The binder covers a surface of the Paracoccaceae DUF3617 domain-containing protein that is built from β-strands and adjoining loops, where aromatic side chains lie among charged ones, most of them acidic. The binder is a nanobody (VHH) that meets this surface with all three of its CDR loops.

Target sequence: MRAALILTLALMASGASAQSLYDGTWTYLDASSCRPGSDAVIRVTGSEIRYYESLCRLSNPVPVRDMGATLYDAECAGEGDTWQHRLMLMRTEEGQLLQLTPGRAQLLNACPADSPAEAPGK

Starting nanobody: QVQLQESGGGLVQAGGSLRLSCTASGRTLSILSVGWFRQAPGKEREFVATVSLLFGRTDYADSVKGRFTISRDNAKNTVYLQMNSLKPEDTAVYYCAATYDIGSRRSERYRYWGQGTQVTVSS

A model of the two together, with the target as the first chain:
């Protein structure tokens, strides 16, 4: 008598976790700069980064093994111009966002969820 | 909290060259986009060149393209404006400015400003 226990741990990647690991509102400065209209604030949503007056779309994600980082192609537009570059994002253990481009690195702090002024109802 | 200082201005004959420097204290220029602007007496301040924060993307006013080059030396926390083939119409006070967004042609997008350095091009 033997019970055949077949444990299929096929974790279908739950498609429930929307988002990017890097989604959020981030600042190059401290949290006091997390006000509407601040030039030091960026927003990451899915495959898009919104800077003060420009926008980049991220594509071709390459996860960096065991780093919590993802490398992208960035296609950007602002002020009537377009450009492209490589970009990597990583979350740090302290909840910051590391933004890397060739030869450059910036460490951004998270903005509180209630940073923006209240929008009027509608 | 970013203090900018220009240097390298002076008097030069037409056809000559100068290199301006913009140095920062308080914060590194590696997290900032830097722009150069200039203002001649009686004229509005105008855009000259910018180098962007993220990717070393540069942009130049049409009047200086091919003659001026903006570059960055992060080890010295300095941005340079190399000005070649100078003309009398390049005479102005030159300002460096910085911001946390991509570089812009619009001066109102720059949060931090230096005090300026005079460039005079004699004919």
């Amino acid at each position: 008598m033997r019970a055949a226990l077949i444990l299929t741990l096929a974790l279908m990647a739950s498609g429930a976790s929307a988002q990017s690991l890097y989604d959020g509102t981030w600042t190059y400065l401290d949290a006091s700069s997390c006000r509407p209209g601040s030039d030091a604030v960026i927003r990451v949503t899915g495959s898009e980064i919104r800077y003060y007056e420009s926008l980049c779309r991220l594509s071709n994600p390459v996860p960096v093994r065991d780093m919590g980082a993802t490398l992208y192609d960035a296609e950007c537009a602002g002020e009537g111009d377009t450009w492209q570059h490589r970009l990597m994002l990583m979350r740090t253990e302290e909840g910051q966002l590391l933004q890397l481009t060739p030869g450059r690195a910036q460490l951004l702090n998270a903005c509180p969820a209630d940073s923006p002024a209240e929008a009027p109802g509608k | 909290q970013v203090q900018l200082q220009e240097s390298g201005g002076g008097l030069v004959q037409a056809g000559g060259s100068l290199r301006l420097s913009c140095t920062a204290s308080g914060r590194t220029l590696s997290i900032l986009s830097v722009g150069w602007f200039r203002q001649a007496p009686g004229k509005e301040r105008e855009f000259v060149a910018t180098v962007s924060l993220l990717f070393g993307r540069t942009d130049y006013a049409d009047s200086v393209k091919g003659r001026f080059t903006i570059s960055r030396d992060n080890a010295k926390n300095t941005v340079y404006l190399q000005m070649n083939s100078l003309k009398p119409e390049d005479t102005a006070v030159y300002y460096c400015a910085a911001t946390y967004d991509i570089g812009s042609r619009r001066s109102e997008r720059y949060r931090y400003w230096g005090q300026g350095t005079q460039v005079t091009v004699s004919s």

Residues are numbered sequentially along each chain, not by an antibody convention. However reasonable they appear, all structures and binding effects described here are computed, not measured. Each mutant is compared with its parent sequence, the best design up to that point.

The first mutant carries asparagine in place of Leu32 in CDR1 and phenylalanine in place of Tyr100 in CDR3, and the modelled interface improves greatly. Leu32 has no stable contact, whereas the asparagine amide hydrogen bonds to target Tyr28 and Gln106. The nearby CDR1 backbone gains hydrogen bonds to target Arg104 and Gln106, although binder Leu53 loses its backbone bond to that arginine. Phe100 keeps the tyrosine's packing against target Tyr28, Leu29 and Ala40 and adds Asp39. The new polar network around CDR1 is a likely source of the gain, but neither mutation is tested alone. Both are carried forward.

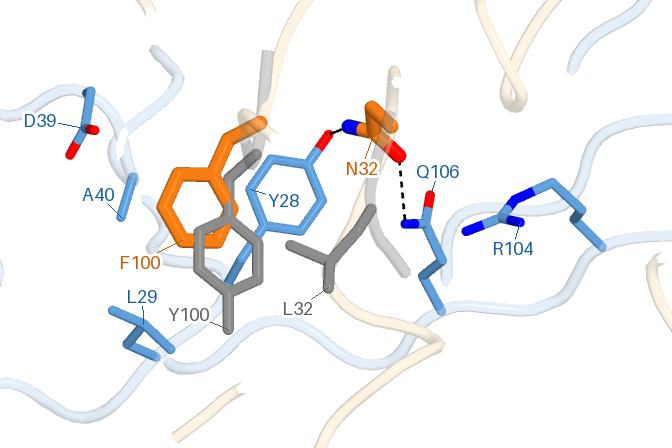
Asparagine in place of Leu32 and phenylalanine in place of Tyr100 near target Tyr28, Asp39 and Gln106, with old side chains gray, new ones orange and target residues blue. In every panel, a dashed line is a polar contact in that particular model; the text counts only contacts that most of the models share.

With tyrosine in place of both Asn32 and the CDR2 residue Phe55, and proline in place of Phe100, the modelled interface deteriorates sharply. Tyr32 loses the asparagine's hydrogen bonds, Tyr55 leaves target Trp83 and His85 for Pro102, and Pro100 only grazes target Asp39. The nanobody shifts on the target and gives up its new CDR1 backbone bonds. Because every CDR is disturbed at once, no single mutation can be blamed. The parent sequence stays.

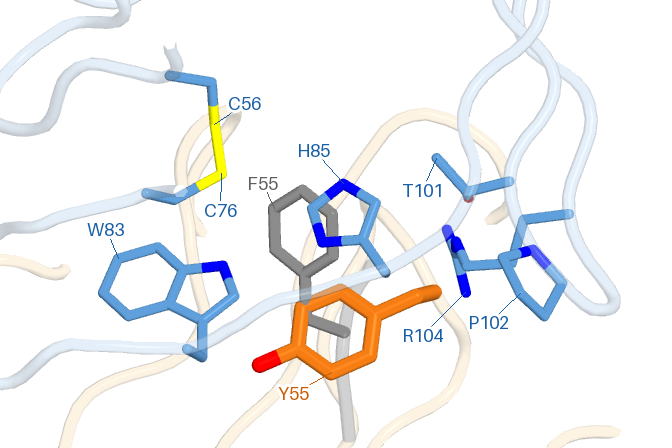
Tyrosine in place of Phe55, with target Trp83, His85, Thr101 and Pro102.

Another mutant has isoleucine in place of Phe55 and, in CDR3, arginine in place of Gly103 and histidine in place of Arg109. The modelled interface improves. Ile55 packs against target Trp83 and His85 as the phenylalanine does, so this contact needs no aromatic ring. Where glycine offers almost nothing, Arg103 lies against target Trp83 and forms a salt bridge with Asp81, a setting that suits a long side chain with a positive tip. His109 gives up a salt bridge to target Glu53 but packs against it and Tyr52 and hydrogen bonds to Glu79. All three mutations enter the parent sequence, their separate contributions unresolved.

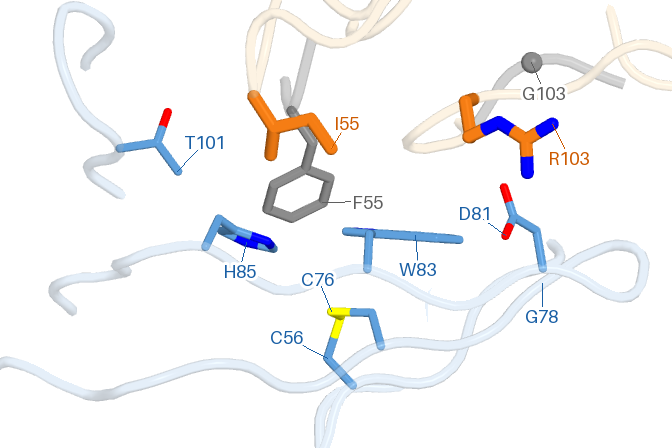
Isoleucine in place of Phe55 and arginine in place of Gly103, with target Asp81, Trp83 and His85.

Aspartate in place of Ser30 in CDR1, with glutamate in place of Asp101 and aspartate in place of Glu108 in CDR3, leaves the modelled interface essentially unchanged. Asp30 loosens the serine's contact with target Tyr28. Glu101 still hydrogen bonds to target Glu53, through that residue's backbone, and to Ser54; it avoids the close approach to target Glu79 but remains an acid in an acidic patch. Position 108 hardly reaches the target in either form. None of these mutations is kept.

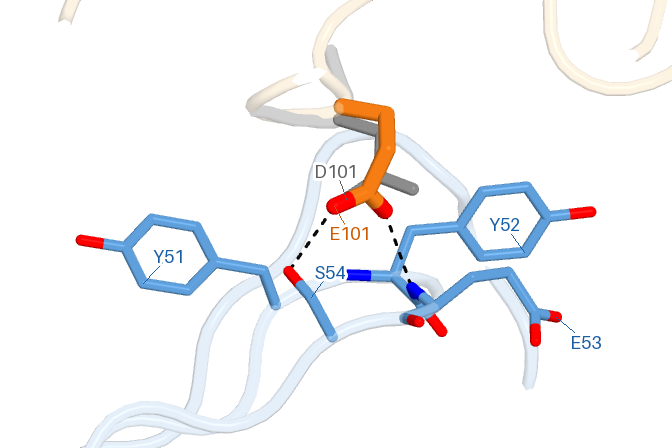
Glutamate in place of Asp101, beside target Tyr51, Tyr52, Glu53 and Ser54.

When the nanobody has threonine in place of Ser30 and aspartate in place of Arg111 in CDR3, the modelled interface deteriorates severely. Thr30 preserves the packing against target Tyr28 and extends it to the neighbouring Leu29. Asp111, however, replaces a salt bridge to target Asp39 with a close pairing of negative charges. That reversal is the more probable cause, although the threonine is not examined separately. Both mutations are dropped.

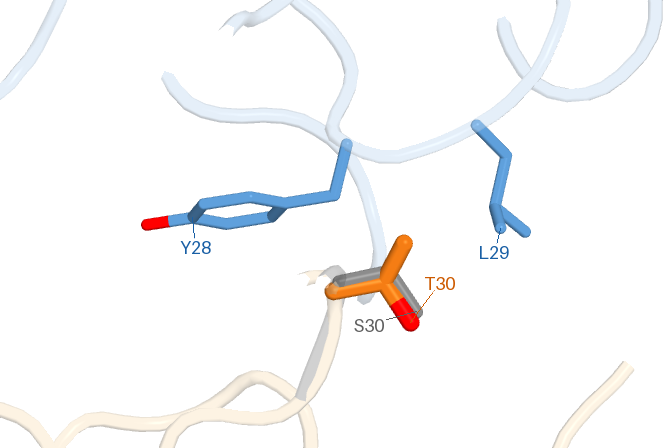
Threonine in place of Ser30, beside target Tyr28 and Leu29.

The next mutant combines phenylalanine in place of Ile55, tryptophan in place of Phe100 and tyrosine in place of Arg106 in CDR3. Here the modelled interface deteriorates greatly. The local contacts do not readily explain this: Phe55 retains target Trp83 and His85 and adds Thr101, while Trp100 keeps the existing packing and hydrogen bonds to target Asp39. The losses lie further along CDR3, where Tyr106 only brushes target Glu79, Arg103 leaves target Trp83, and hydrogen bonds to target Glu53 and Glu79 disappear. The larger rings may displace the loop. The parent sequence is retained.

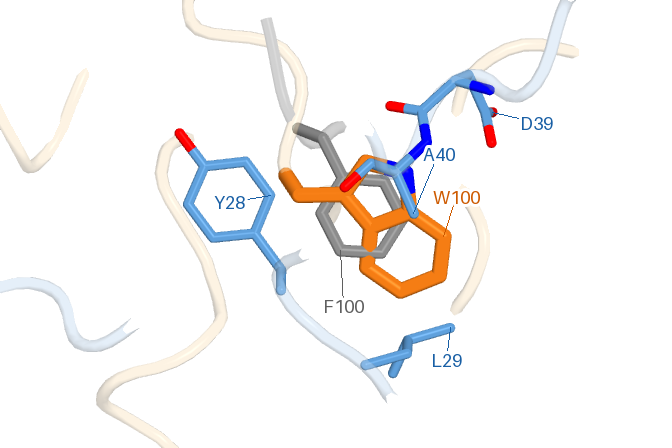
Tryptophan in place of Phe100, with target Tyr28, Leu29, Asp39 and Ala40.

Alanine in place of Asp101 is tested alone, and the modelled interface improves. The aspartate packs against target Tyr52 and Glu53 and hydrogen bonds to Ser54 and the Glu53 backbone, but its charge sits close to target Glu79. Alanine makes only a glancing contact with Tyr52, and binder residues 104 to 106 lose contacts with Glu79 as well. The gain despite these losses suggests that holding a carboxylate against this acidic patch, partly shielded from water, costs more than its hydrogen bonds return. Ala101 joins the parent sequence.

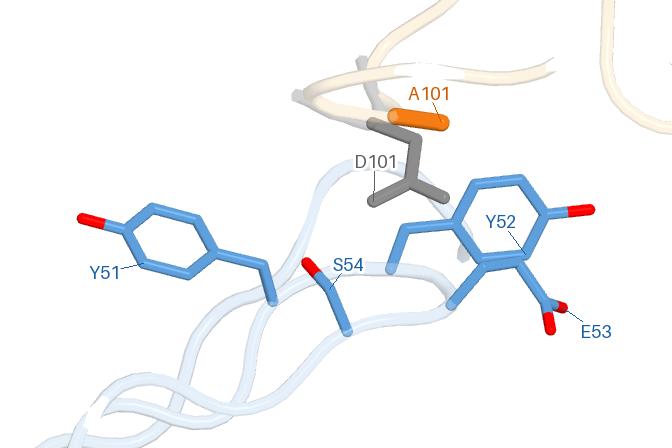
Alanine in place of Asp101, beside target Tyr51, Tyr52, Glu53 and Ser54.

With tyrosine in place of Leu53 in CDR2 and isoleucine in place of Arg103, the modelled interface holds about level. Tyr53 rests against target Arg104 just as leucine does. Ile103 loses the salt bridge to target Asp81 but still packs against Trp83, and binder Leu54 gains contact with target Tyr51. Covering the tryptophan may therefore matter more at position 103 than pairing charges, unless the other changes offset a loss. Neither mutation is adopted.

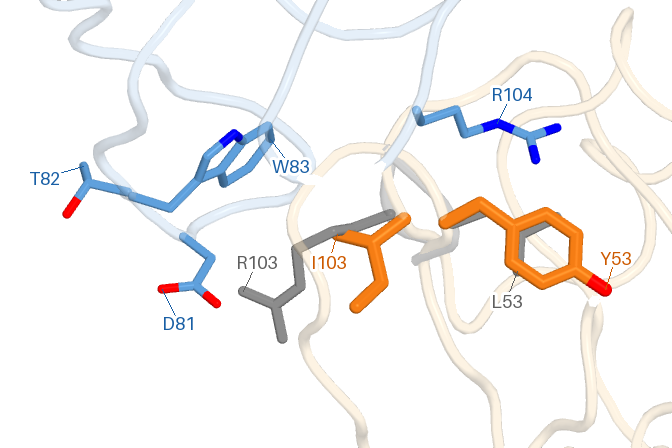
Isoleucine in place of Arg103 and tyrosine in place of Leu53, with target Asp81, Trp83 and Arg104.

Asparagine in place of Ser104 in CDR3 makes no appreciable difference to the modelled interface. The longer side chain packs against target Glu79, which the serine only skims, but a closer neutral contact here apparently adds little. The parent sequence keeps serine.

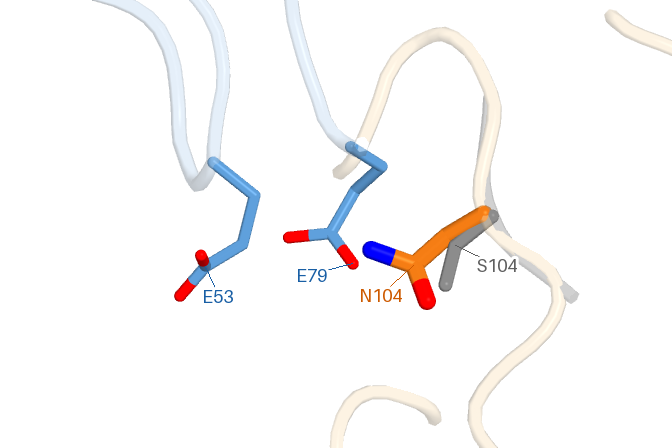
Asparagine in place of Ser104, near target Glu53 and Glu79.

For lysine in place of Arg106, the modelled interface is much the same. Both side chains are positive and flexible, and both lie at the limit of contact with target Glu79, so the exchange has little to alter. Arginine stays.

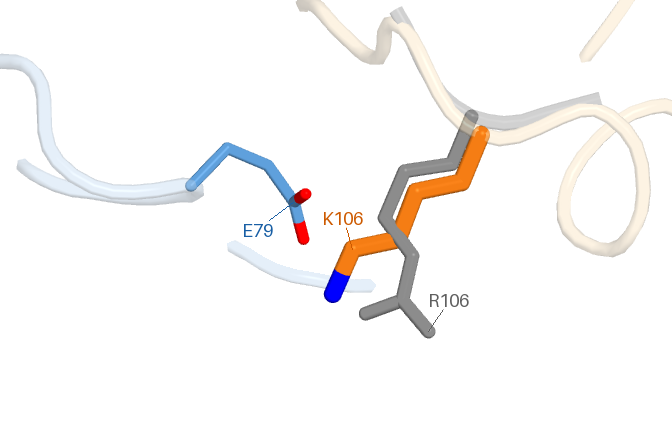
Lysine in place of Arg106, near target Glu79.

A further mutant has phenylalanine in place of Ile55, glycine in place of Arg103 and alanine in place of Ser107 in CDR3, and its modelled interface deteriorates. Phe55 contacts target His85 and Thr101 but no longer Trp83, while Gly103 loses both that tryptophan and the salt bridge to Asp81. Binder Arg57 also loses its hydrogen bond to the backbone of target Thr82. Position 107 has no lasting contact either way, which points to the reversions at 55 and 103, and to poorer coverage of Trp83, without separating the two. The mutant is set aside.

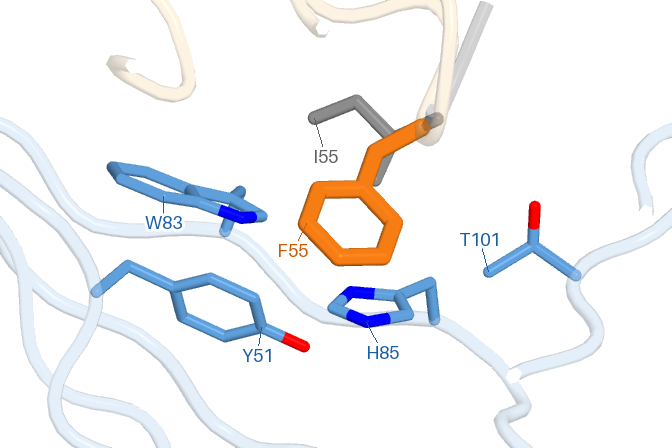
Phenylalanine in place of Ile55, with target Tyr51, Trp83, His85 and Thr101.

Tyrosine in place of Phe100 and arginine in place of His109 restore two starting residues, and the modelled interface neither improves nor deteriorates noticeably. Tyr100 packs against the same target residues as phenylalanine. Arg109 keeps the histidine's packing against target Tyr52 and Glu53 and adds a salt bridge to Glu79. Both positions seem to accept either residue, suggesting that the earlier gains owe more to the accompanying mutations at 32, 55 or 103. The parent sequence is unchanged.

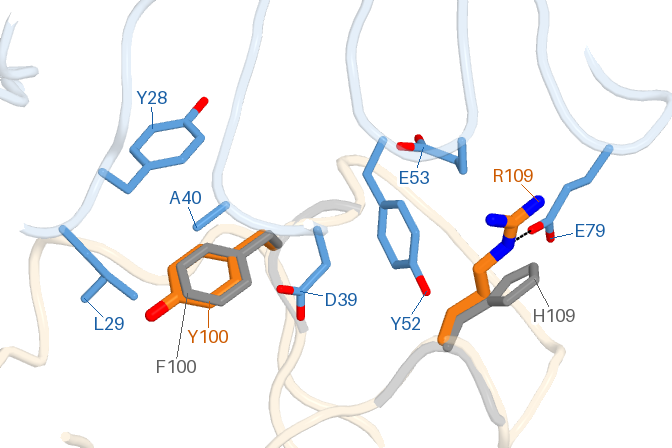
Tyrosine in place of Phe100 and arginine in place of His109, with target Tyr28, Asp39, Tyr52, Glu53 and Glu79.

Valine in place of Ile55 leaves the modelled interface about where it is. Although one carbon smaller, valine still packs against target Trp83 and His85, and the loss of the bond from binder Arg57 to the target Thr82 backbone carries no evident cost. Either branched aliphatic residue appears sufficient, and isoleucine is kept.

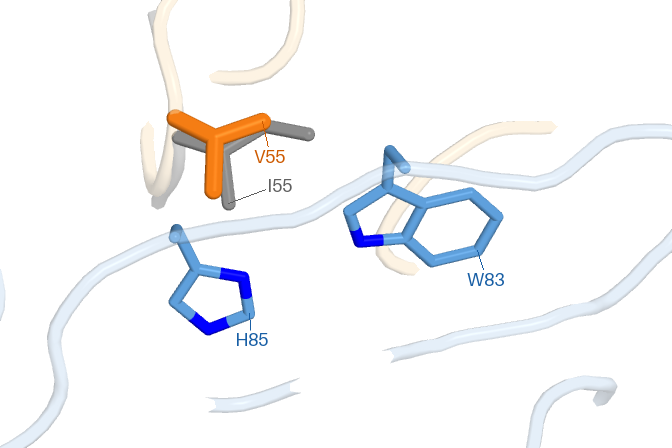
Valine in place of Ile55, beside target Trp83 and His85.

With lysine in place of Arg27 and glycine in place of Ser30 in CDR1, plus arginine in place of Tyr112 in CDR3, the modelled interface deteriorates. Lys27 loses the arginine's hydrogen bond to the target Tyr28 backbone and its packing against target Leu29. Gly30 scarcely reaches Tyr28, and the backbone bond from binder Thr28 to target Arg104 is lost. Arg112 gains a salt bridge to target Asp39 where tyrosine has little contact, but this does not rescue the mutant, perhaps because CDR1 is now less firmly seated. The mutations are not carried forward.

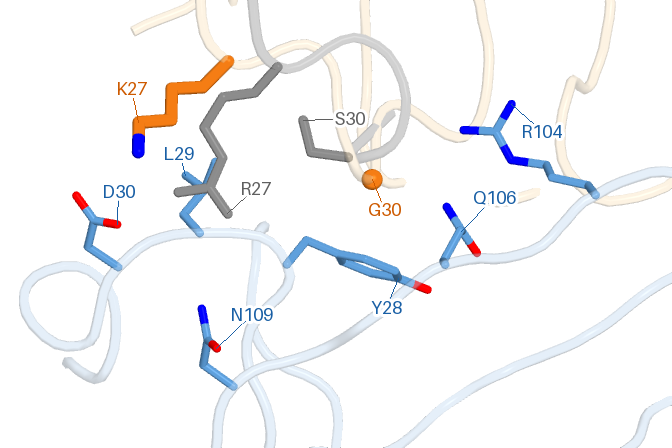
Lysine in place of Arg27 and glycine in place of Ser30, with target Tyr28, Leu29, Asp30, Arg104 and Gln106.

Isoleucine in place of Thr99 in CDR3 is paired with tyrosine in place of Phe100. The modelled interface deteriorates by a wide margin. Tyr100 keeps the same packing and is tolerated in an earlier mutant, so suspicion falls on Ile99. Direct contacts explain little, since Thr99 only grazes target Tyr52 and isoleucine has no stable partner. Binder Thr28 and Arg57 do lose their hydrogen bonds to the target, and the small polar threonine may help set the shape of the binding loops. The parent sequence stands.

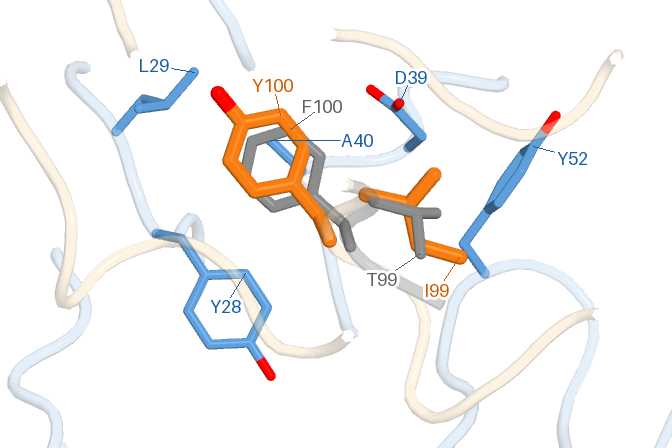
Isoleucine in place of Thr99 and tyrosine in place of Phe100, with target Tyr28, Leu29, Asp39, Ala40 and Tyr52.

The best design overall is the mutant that introduces Ala101, which also carries Asn32, Ile55, Phe100, Arg103 and His109. Its modelled interface improves greatly on that of the starting nanobody and is predicted with confidence.

Final nanobody: QVQLQESGGGLVQAGGSLRLSCTASGRTLSINSVGWFRQAPGKEREFVATVSLLIGRTDYADSVKGRFTISRDNAKNTVYLQMNSLKPEDTAVYYCAATFAIRSRRSEHYRYWGQGTQVTVSS

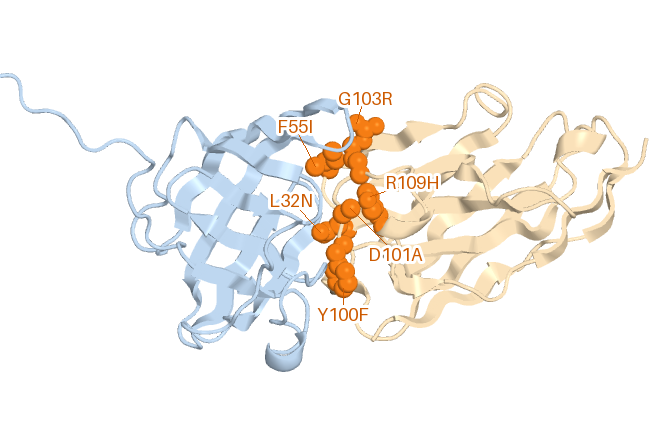
The whole final complex, with the target pale blue, the binder pale orange and the side chains that differ from the start as orange spheres.

Against this target, the predictions favor a CDR1 held by hydrogen bonds to target Tyr28, Arg104 and Gln106, with a compact amide at binder position 32 and with Arg27 and Ser30 retained. They favor covering target Trp83 from both CDR2 and CDR3, using isoleucine or valine at 55 and a substantial side chain at 103, where arginine also pairs with target Asp81. Phenylalanine or tyrosine at 100 suits the patch formed by target Tyr28, Leu29, Asp39 and Ala40, and arginine at 111 complements Asp39. At 101 they prefer small, neutral alanine to aspartate, the only gain traced to a single mutation, while positions 104, 106 and 109 tolerate the polar alternatives tried.

The predictions disfavor acidic side chains facing target Asp39 or Glu79. On the less certain evidence of combined mutations, they also disfavor tyrosine at 32, aromatic rings at 55, proline or tryptophan at 100, glycine at 30 or 103, and isoleucine in place of Thr99.